The target is UPF0235 protein IPK66_06805 from Rhodospirillales, possibly a single domain of it: MPFTLAADGVRVYLRVTPRARRAGIDGLKDDPDGVRFKVAVTAAAEDGKANAAVLALLAREWHLAKSDLAIIAGAGSRNKTIRIAGEGPDVLAALIHWSTARGLLGGLQDKRDG

The starting binder is a nanobody: QVQLVESGGGLVQPGGSLRLSCAASGFTFSKYLMSWVRQAPGEGFEWVSSIFSSGRTADGDSAKGRFTTSRDDAKNTLYLQMSNLQPEDTGVYYCATRLEDGGLGGTHSWGQGTQVTVSS

Predicted complex (target, then binder):
């Protein structure tokens, strides 16, 4: 799954596409070193603009304050790591349920909706 | 008033089977997505599986091919049938639900867990 429990909350792994036609969380990307949420933003590729757009998108989608989110790795990369602050187990359960409800969790199980 | 109570854990040999139950009360069980999550000793939580109100499932990597998640809405009970258990499956198994949808907000409820120990 594209997120893990950590001592400081929950870490979420993203693959970001800048300059997209629409912003959104569009599925999973299965990389050799792990699974990532596919995230699209309309903002330009420059680190500051795309990064701000990613945090704004996630804050909106997850109904979180922007201060609860931080990019902790990959600020200059399309592969980014986000930290969600809070009670780690509660945030983890919320992400599992949010992701499952949207057909995102597990990636490959989404094909069962037929 | 929401309660989730896991049961059915125990000690089993490698290759063995267990059936876990989660008895739910204090909410309309049939309306909500339910999940199984586990925690091995000294490790973080791992998502095992989820089951929709429709009965469709989403399985984590550890559950694929070995575990079957089901629900009985008439009994307000969630089940996890585990087979071919290995020492790596040792841990505390929790059922969880979330009473709101949308973002990551809402009421989260966890059971107290049931211990599964796979050892010879």
């Amino acid at each position: 799954m594209p997120f893990t429990l950590a001592a400081d909350g929950v870490r979420v792994y993203l693959r970001v596409t800048p300059r997209a036609r629409r912003a959104g969380i569009d599925g999973l990307k299965d990389d050799p070193d792990g699974v990532r949420f596919k995230v699209a933003v309309t903002a330009a590729a420059e680190d500051g603009k795309a990064n701000a757009a990613v945090l704004a998108l996630l804050a909106r989608e997850w109904h979180l304050a922007k201060s609860d989110l931080a990019i902790i790795a990959g600020a200059g990369s399309r592969n980014k790591t986000i930290r969600i602050a809070g009670e780690g187990p509660d945030v983890l359960a919320a992400l599992i349920h949010w992701s499952t409800a949207r057909g995102l969790l597990g990636g490959l199980q989404d094909k069962r909706d037929g | 008033q929401v309660q989730l109570v896991e049961s059915g854990g125990g000690l089993v040999q490698p290759g063995g089977s267990l059936r876990l139950s989660c008895a739910a009360s204090g909410f309309t069980f049939s309306k909500y997505l339910m999940s199984w999550v586990r925690q091995a000793p000294g490790e973080g939580f791992e998502w095992v599986s989820s089951i929709f109100s429709s009965g469709r499932t989403a399985d984590g990597d550890s559950a694929k091919g070995r575990f079957t998640t089901s629900r009985d809405d008439a009994k307000n009970t969630l089940y996890l049938q585990m087979s071919n258990l290995q020492p790596e499956d040792t841990g505390v198994y929790y059922c969880a639900t979330r009473l709101e949808d949308g973002g990551l907000g809402g009421t989260h409820s966890w059971g107290q867990g049931t211990q599964v120990t796979v050892s010879s």

Numbering runs sequentially along each chain, without an antibody scheme. Every structure, and every gain, loss or tie described here, is computed rather than measured.

The site centres on the target's helical stretch from P89 to R102. The binder's framework residues F45, W47 and W110 cover a largely nonpolar surface that includes target P89, L92, A93 and I96, while its CDRs surround target H97 and T100. In CDR3, binder L104 lies among target W62, L64, A94, L95 and W98 and forms a main-chain hydrogen bond with W62.

## F52W+R56P+G103E

The F52W+R56P+G103E variant is predicted to bind less avidly than the running best, here the starting design. Originally, F52 rests on target T100, R56 has no stable partner, and the G103 backbone hydrogen-bonds to target H63. The variant cannot be placed reliably, and no single mutation can be blamed.

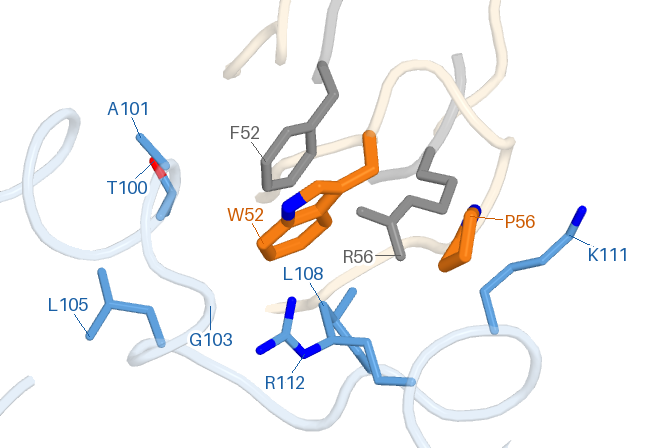
F52W and R56P near target T100, A101 and L108, with old side chains gray, new ones orange and target residues blue. These views use one predicted model apiece and draw its polar contacts as dashes; the text counts only contacts that most of the models share.

## D59N

The complex with the D59N variant is predicted to hold about as tightly as the running best. This CDR2 aspartate has no lasting contact, and asparagine only grazes target G106, suggesting that the charge matters little. D59 stays.

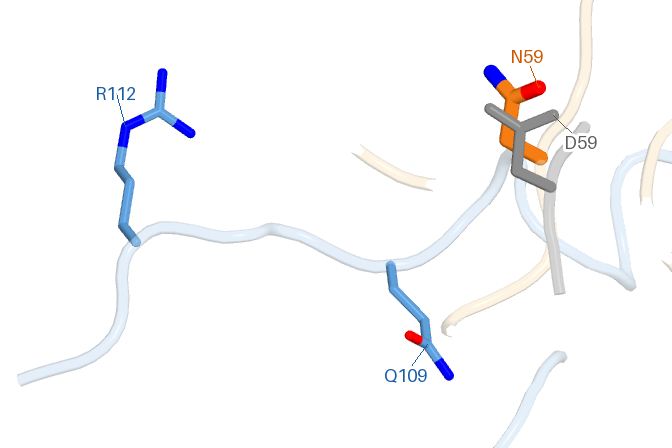
D59N with target Q109 and R112.

## T97P

In this binder, T97P is predicted to reduce binding. T97, at the base of CDR3, only brushes target H97, yet with proline the binding mode becomes uncertain. Proline removes a backbone hydrogen-bond donor and may distort the loop's foundation.

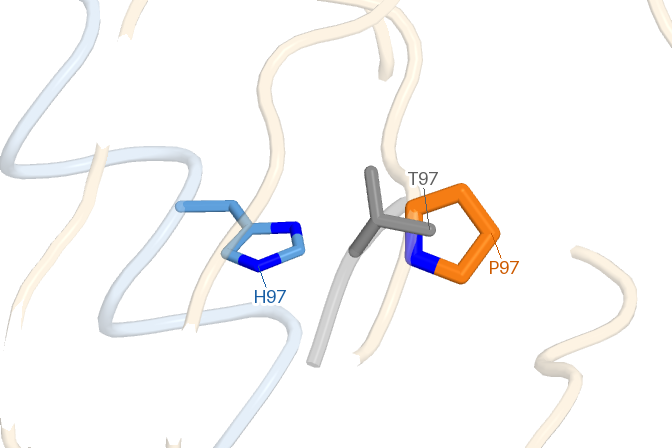
T97P beside target H97.

## F52K+L104P

With F52K+L104P, modelled affinity falls. The mutations remove the ring on target T100 and the leucine in the W62 pocket, and no dependable complex emerges. Proline could disrupt both packing and the backbone bond to target W62, though lysine may share responsibility.

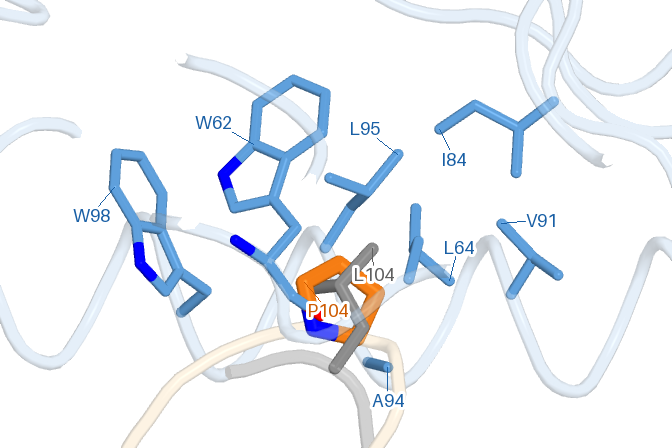
L104P among target W62, L64, L95 and W98.

## G102S+H108T

Predicted affinity after G102S+H108T stands above that of the running best. In CDR3, S102 skims target H63 as glycine did. T108 trades histidine's contact with target A94 for one with A93 and a hydrogen bond to the D90 backbone, while binder F52 gains target A101. The new bond may help, but neither mutation is isolated. Both are carried forward.

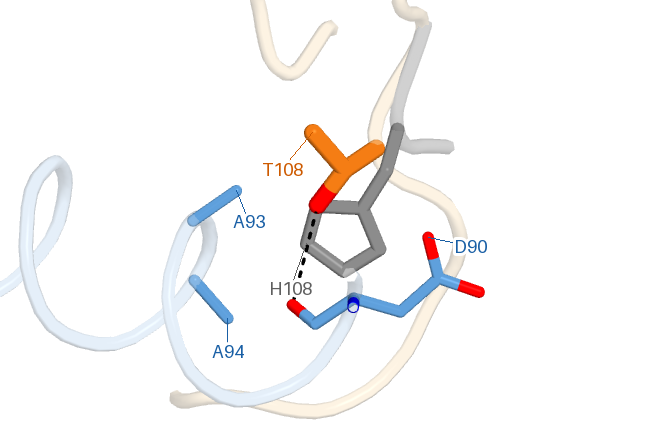
H108T with target D90, A93 and A94.

## S102K

The S102K variant is expected to bind about as well as the running best. Lysine merely brushes target W62 and H63, and a new salt bridge between binder R56 and target D110 brings no evident net benefit. Serine is retained.

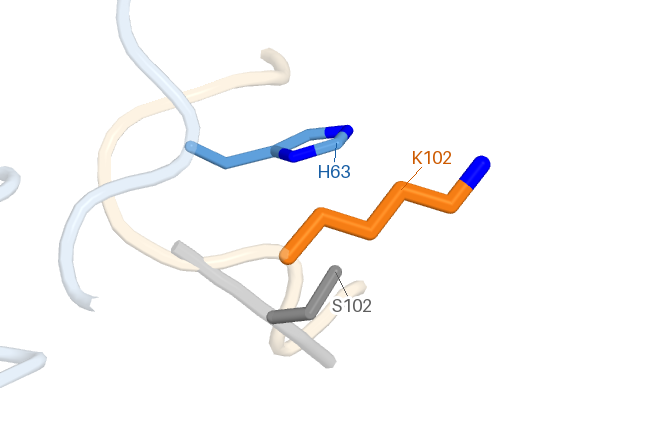
S102K beside target H63.

## D59W+L104I

The D59W+L104I complex is expected to be less tight than the running best. Position 59 remains peripheral, grazing target Q109 instead of G106 and G107. I104 keeps the backbone bond to target W62 but loses L64. Isoleucine may fit the pocket less well, although tryptophan's effect cannot be separated here.

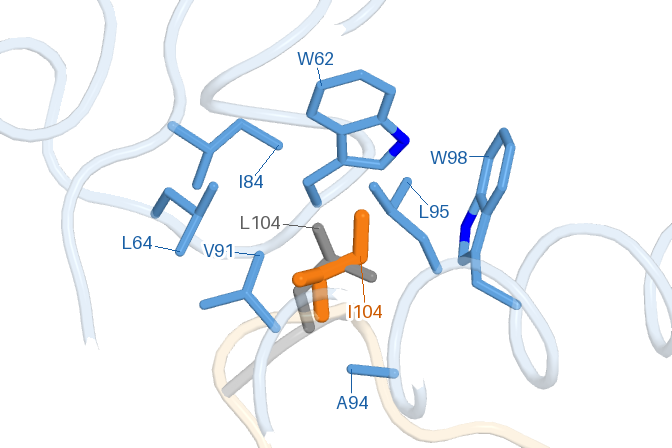
L104I among target W62, L64, L95 and W98.

## T97Q

In this binder, T97Q boosts predicted binding. Glutamine touches target H97 as lightly as threonine did, but the backbone of binder D101 gains a hydrogen bond to target R102. The benefit may therefore be indirect, through the shape of CDR3. Q97 joins the running best.

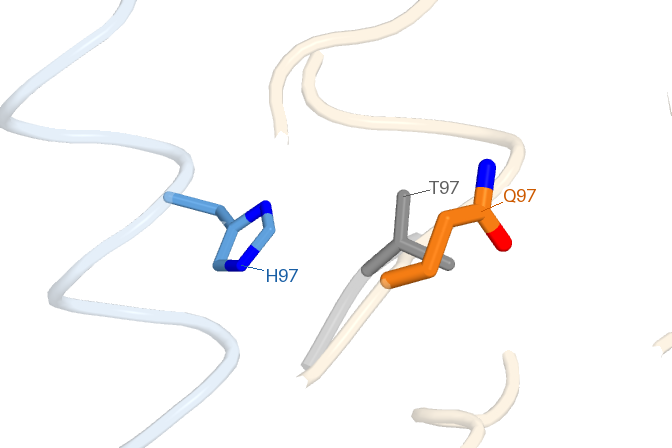
T97Q beside target H97.

## Q97V

When Q97V is introduced, computed affinity falls. The faint contact with target H97 persists, but binder D101 loses its bond to target R102. Valine, like threonine, branches at the β-carbon, so a flexible, unbranched side chain may support this loop better.

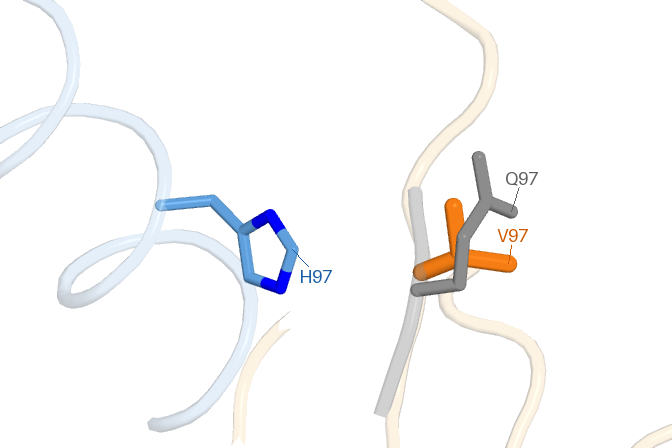
Q97V beside target H97.

## S53D+T108I

Modelled affinity after S53D+T108I lies below that of the running best. Position 53 in CDR2 stays clear of the target. I108 adds target A94 to its contact with A93, yet the bond from binder D101 to target R102 disappears. Losing a hydroxyl near target D90 could matter, as could the added charge.

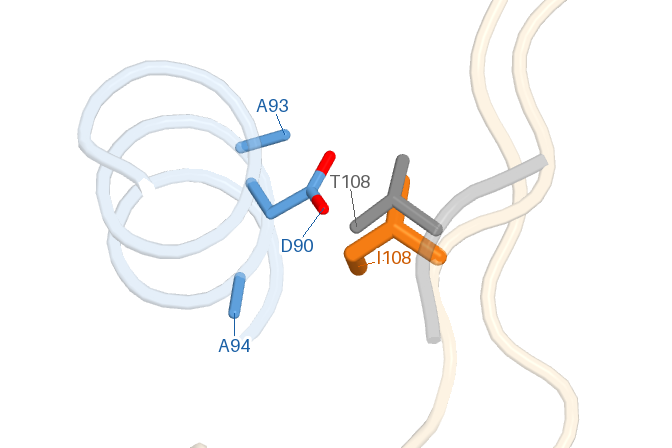
T108I with target D90, A93 and A94.

## S35T+R98L+G103D

The S35T+R98L+G103D variant is predicted to bind far less avidly than the running best. Beforehand, S35 in CDR1 hydrogen-bonds to target H97, R98 lies against A94 and H97, and G103 skirts E61 through H63. Aspartate might crowd that turn or repel target E61, but the variant's placement is too uncertain to tell.

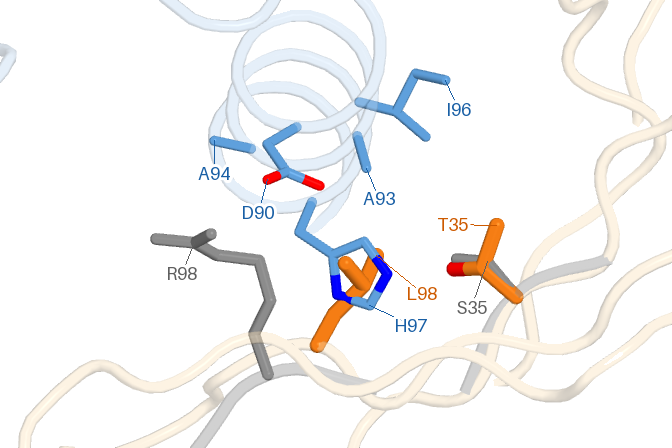
R98L and S35T, laid onto the earlier design's pose, with target A94, I96 and H97.

## L33V+A58L

The L33V+A58L complex is predicted to be much less tight than the running best. V33 in CDR1 preserves contact with target H97 and T100, L58 in CDR2 presses on target L105 and Q109 where alanine made only light contacts, and binder R56 pairs with target D110. These contacts do not explain the loss.

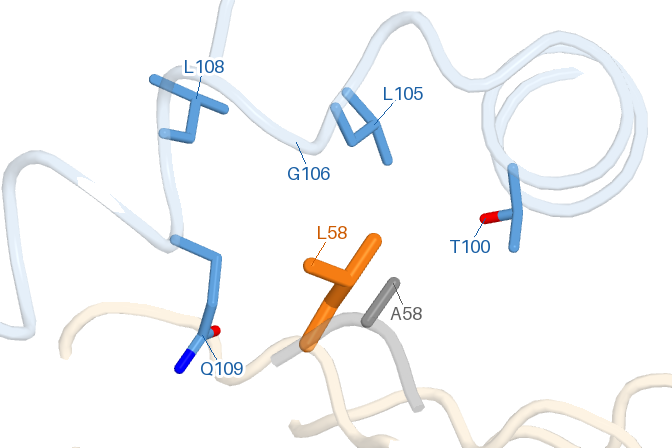
A58L with target T100, L105 and Q109.

## S53Q+R56K+L104H

In this binder, S53Q+R56K+L104H sharply reduces predicted binding, leaving no trustworthy model of the complex. S53 and R56 have little or no contact beforehand, whereas L104 occupies the nonpolar pocket. Placing polar histidine there is the likeliest cause, though it is not tested alone.

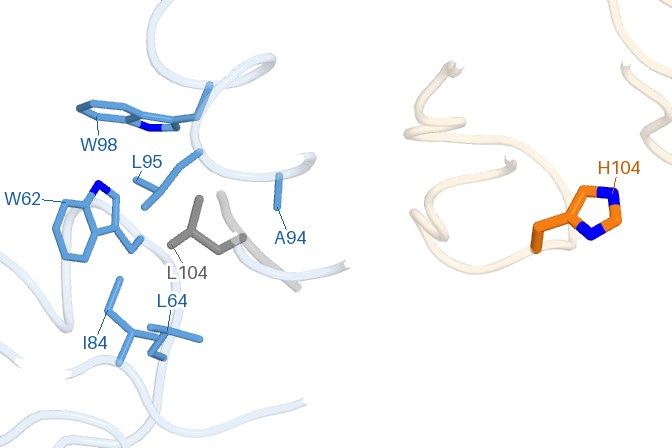
L104H, laid onto the earlier design's pose, among target W62, L64, L95 and W98.

## F52R+R98F+G105R

With F52R+R98F+G105R, computed affinity rises greatly. Where F52 rested on target T100, R52 hydrogen-bonds to the backbone of T100 and A101; exposed carbonyls near a helix end are natural partners for arginine. F98 keeps the contacts with target A94 and H97, and R105 lies against target H63, where glycine only brushed W62.

Binder A96 gains a backbone bond to target H97, and binder E100 a salt bridge with target R102, while the binder's D101 and W110 lose bonds to target R102 and D90, respectively. All three mutations are carried forward, their individual shares unresolved.

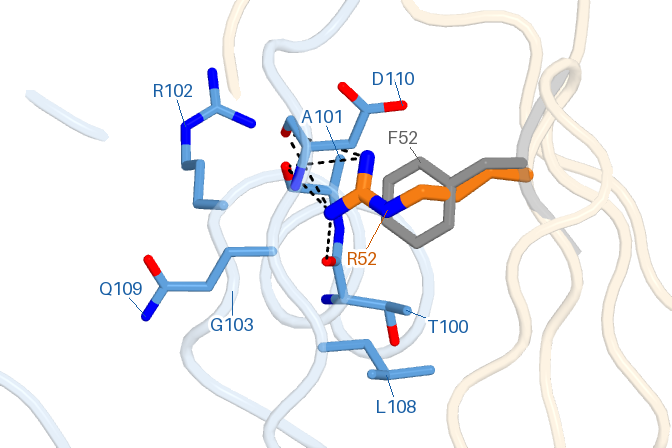
F52R with target T100, A101 and R102.

## M34H+F98H

Predicted affinity after M34H+F98H stands far below that of the running best. Position 34 in CDR1 still grazes target H97, and H98 keeps phenylalanine's partners. Despite new contacts, including a salt bridge from binder R105 to target D68, binder R52 loses its bond to target A101 and binder A96 its bond to H97. Either histidine may unsettle the loops.

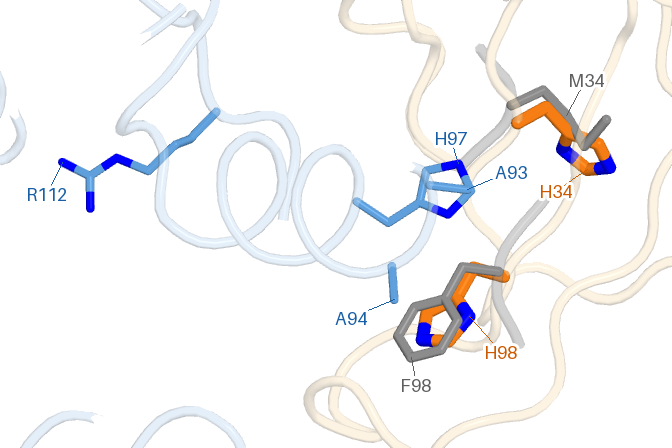
F98H and M34H with target A93, A94 and H97.

## R52H

The R52H variant is expected to bind much less avidly than the running best. Histidine just reaches target A101 and makes neither of arginine's backbone bonds; the binder's A96 and W110 also lose hydrogen bonds. This single mutation shows the value of R52, probably through its reach and multiple donors.

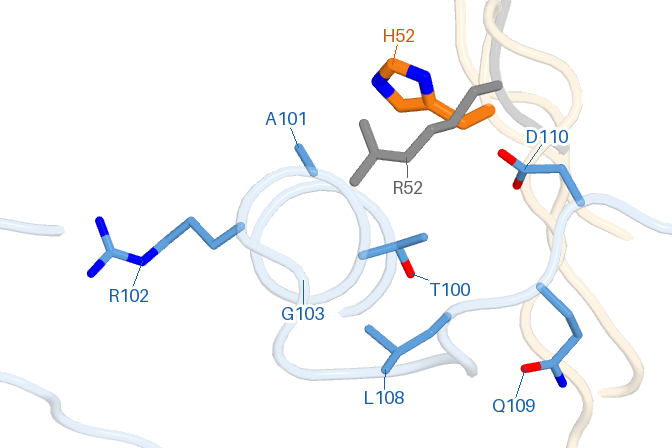
R52H with target T100, A101 and R102.

## R52F+S102G+T108H

The complex with R52F+S102G+T108H, which restores three starting residues, is modelled as far less tight than the running best. F52 touches target T100 and A101 without hydrogen bonding. G102 loses the bond serine now makes to target H63, whereas H108 preserves the bond to D90. Binder E100 loses its salt bridge. The lost polar contacts plausibly act together.

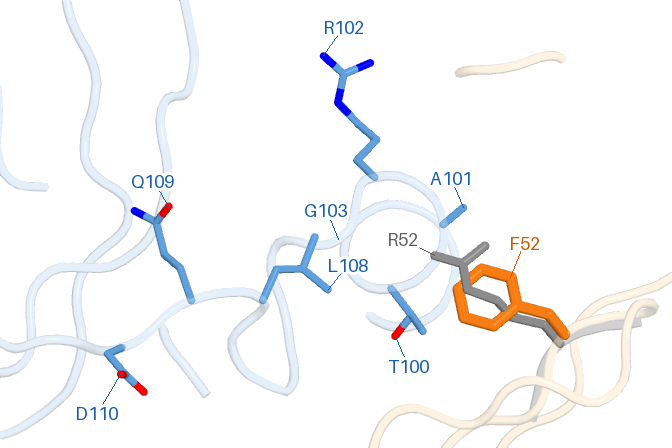
R52F with target T100, A101 and R102.

## L104I

In this binder, L104I alone greatly reduces predicted binding. Isoleucine retains all of leucine's partners, but elsewhere the binder loses its links from A96, E100 and T108 to target H97, R102 and D90, respectively. Branching nearer the backbone may shift CDR3 enough to disturb them.

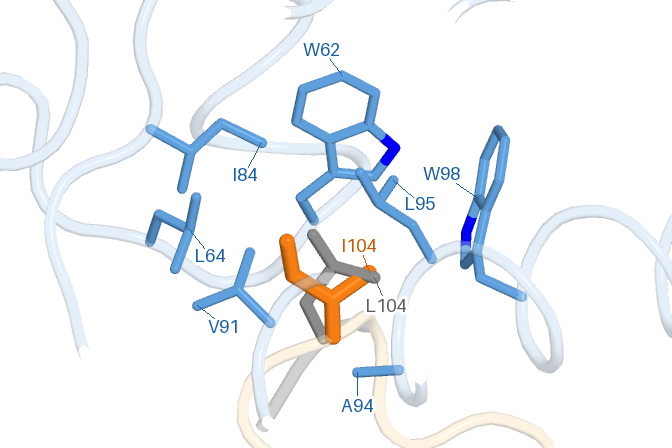
L104I among target W62, L64, L95 and W98.

## M34Q+R52Y+F98G

Under M34Q+R52Y+F98G, expected affinity falls steeply. Q34 loses touch with the target, Y52 bonds to the backbone of target T100 but not A101, and G98 exchanges ring packing for a backbone bond to target H97. The binder shifts and makes new contacts, but its E100 salt bridge breaks. The causes cannot be separated.

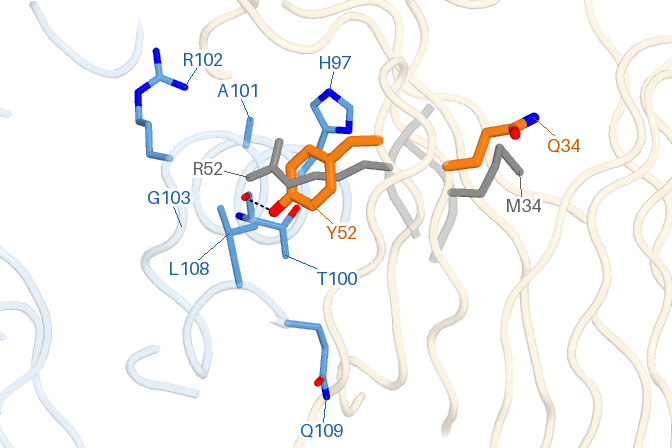
R52Y and M34Q with target H97, T100 and A101.

## What the target favors

The best design carries F52R+T97Q+R98F+G102S+G105R+H108T. It is predicted to bind far better than the start, with a confidently modelled interface: QVQLVESGGGLVQPGGSLRLSCAASGFTFSKYLMSWVRQAPGEGFEWVSSIRSSGRTADGDSAKGRFTTSRDDAKNTLYLQMSNLQPEDTGVYYCAQFLEDSGLRGTTSWGQGTQVTVSS

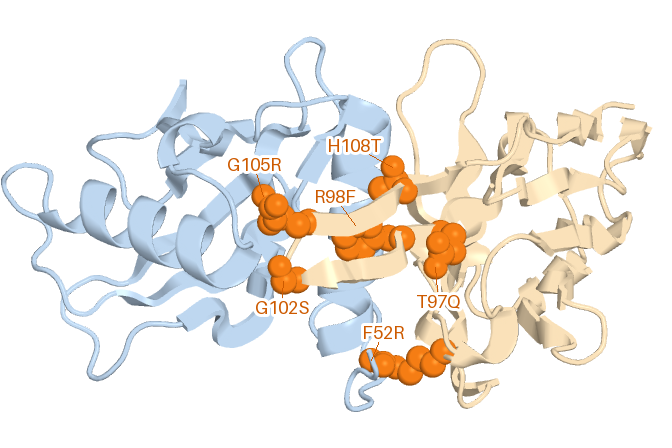
The final complex, with the target pale blue, the binder pale orange and side chains differing from the start as orange spheres.

The predictions most clearly favor leucine at binder position 104, filling the pocket beside target W62, and arginine at 52, bonding to the backbone of target T100 and A101. They also prefer glutamine at 97, apparently as loop support. Phenylalanine at 98, arginine at 105 and small hydroxyl side chains at 102 and 108 accompany the gains, although each arrives with other mutations. Binder E100 pairs with target R102, and the unmutated framework residues F45, W47 and W110 supply broad aromatic packing.

The predictions disfavor proline or valine at binder position 97, histidine at 52 and even the conservative isoleucine at 104. Variants placing an acid at G103 also fare poorly, though only in combination. Extra peripheral salt bridges bring no dependable gain; the favored designs preserve the fit of CDR3 and its hydrogen bonds along the target helix.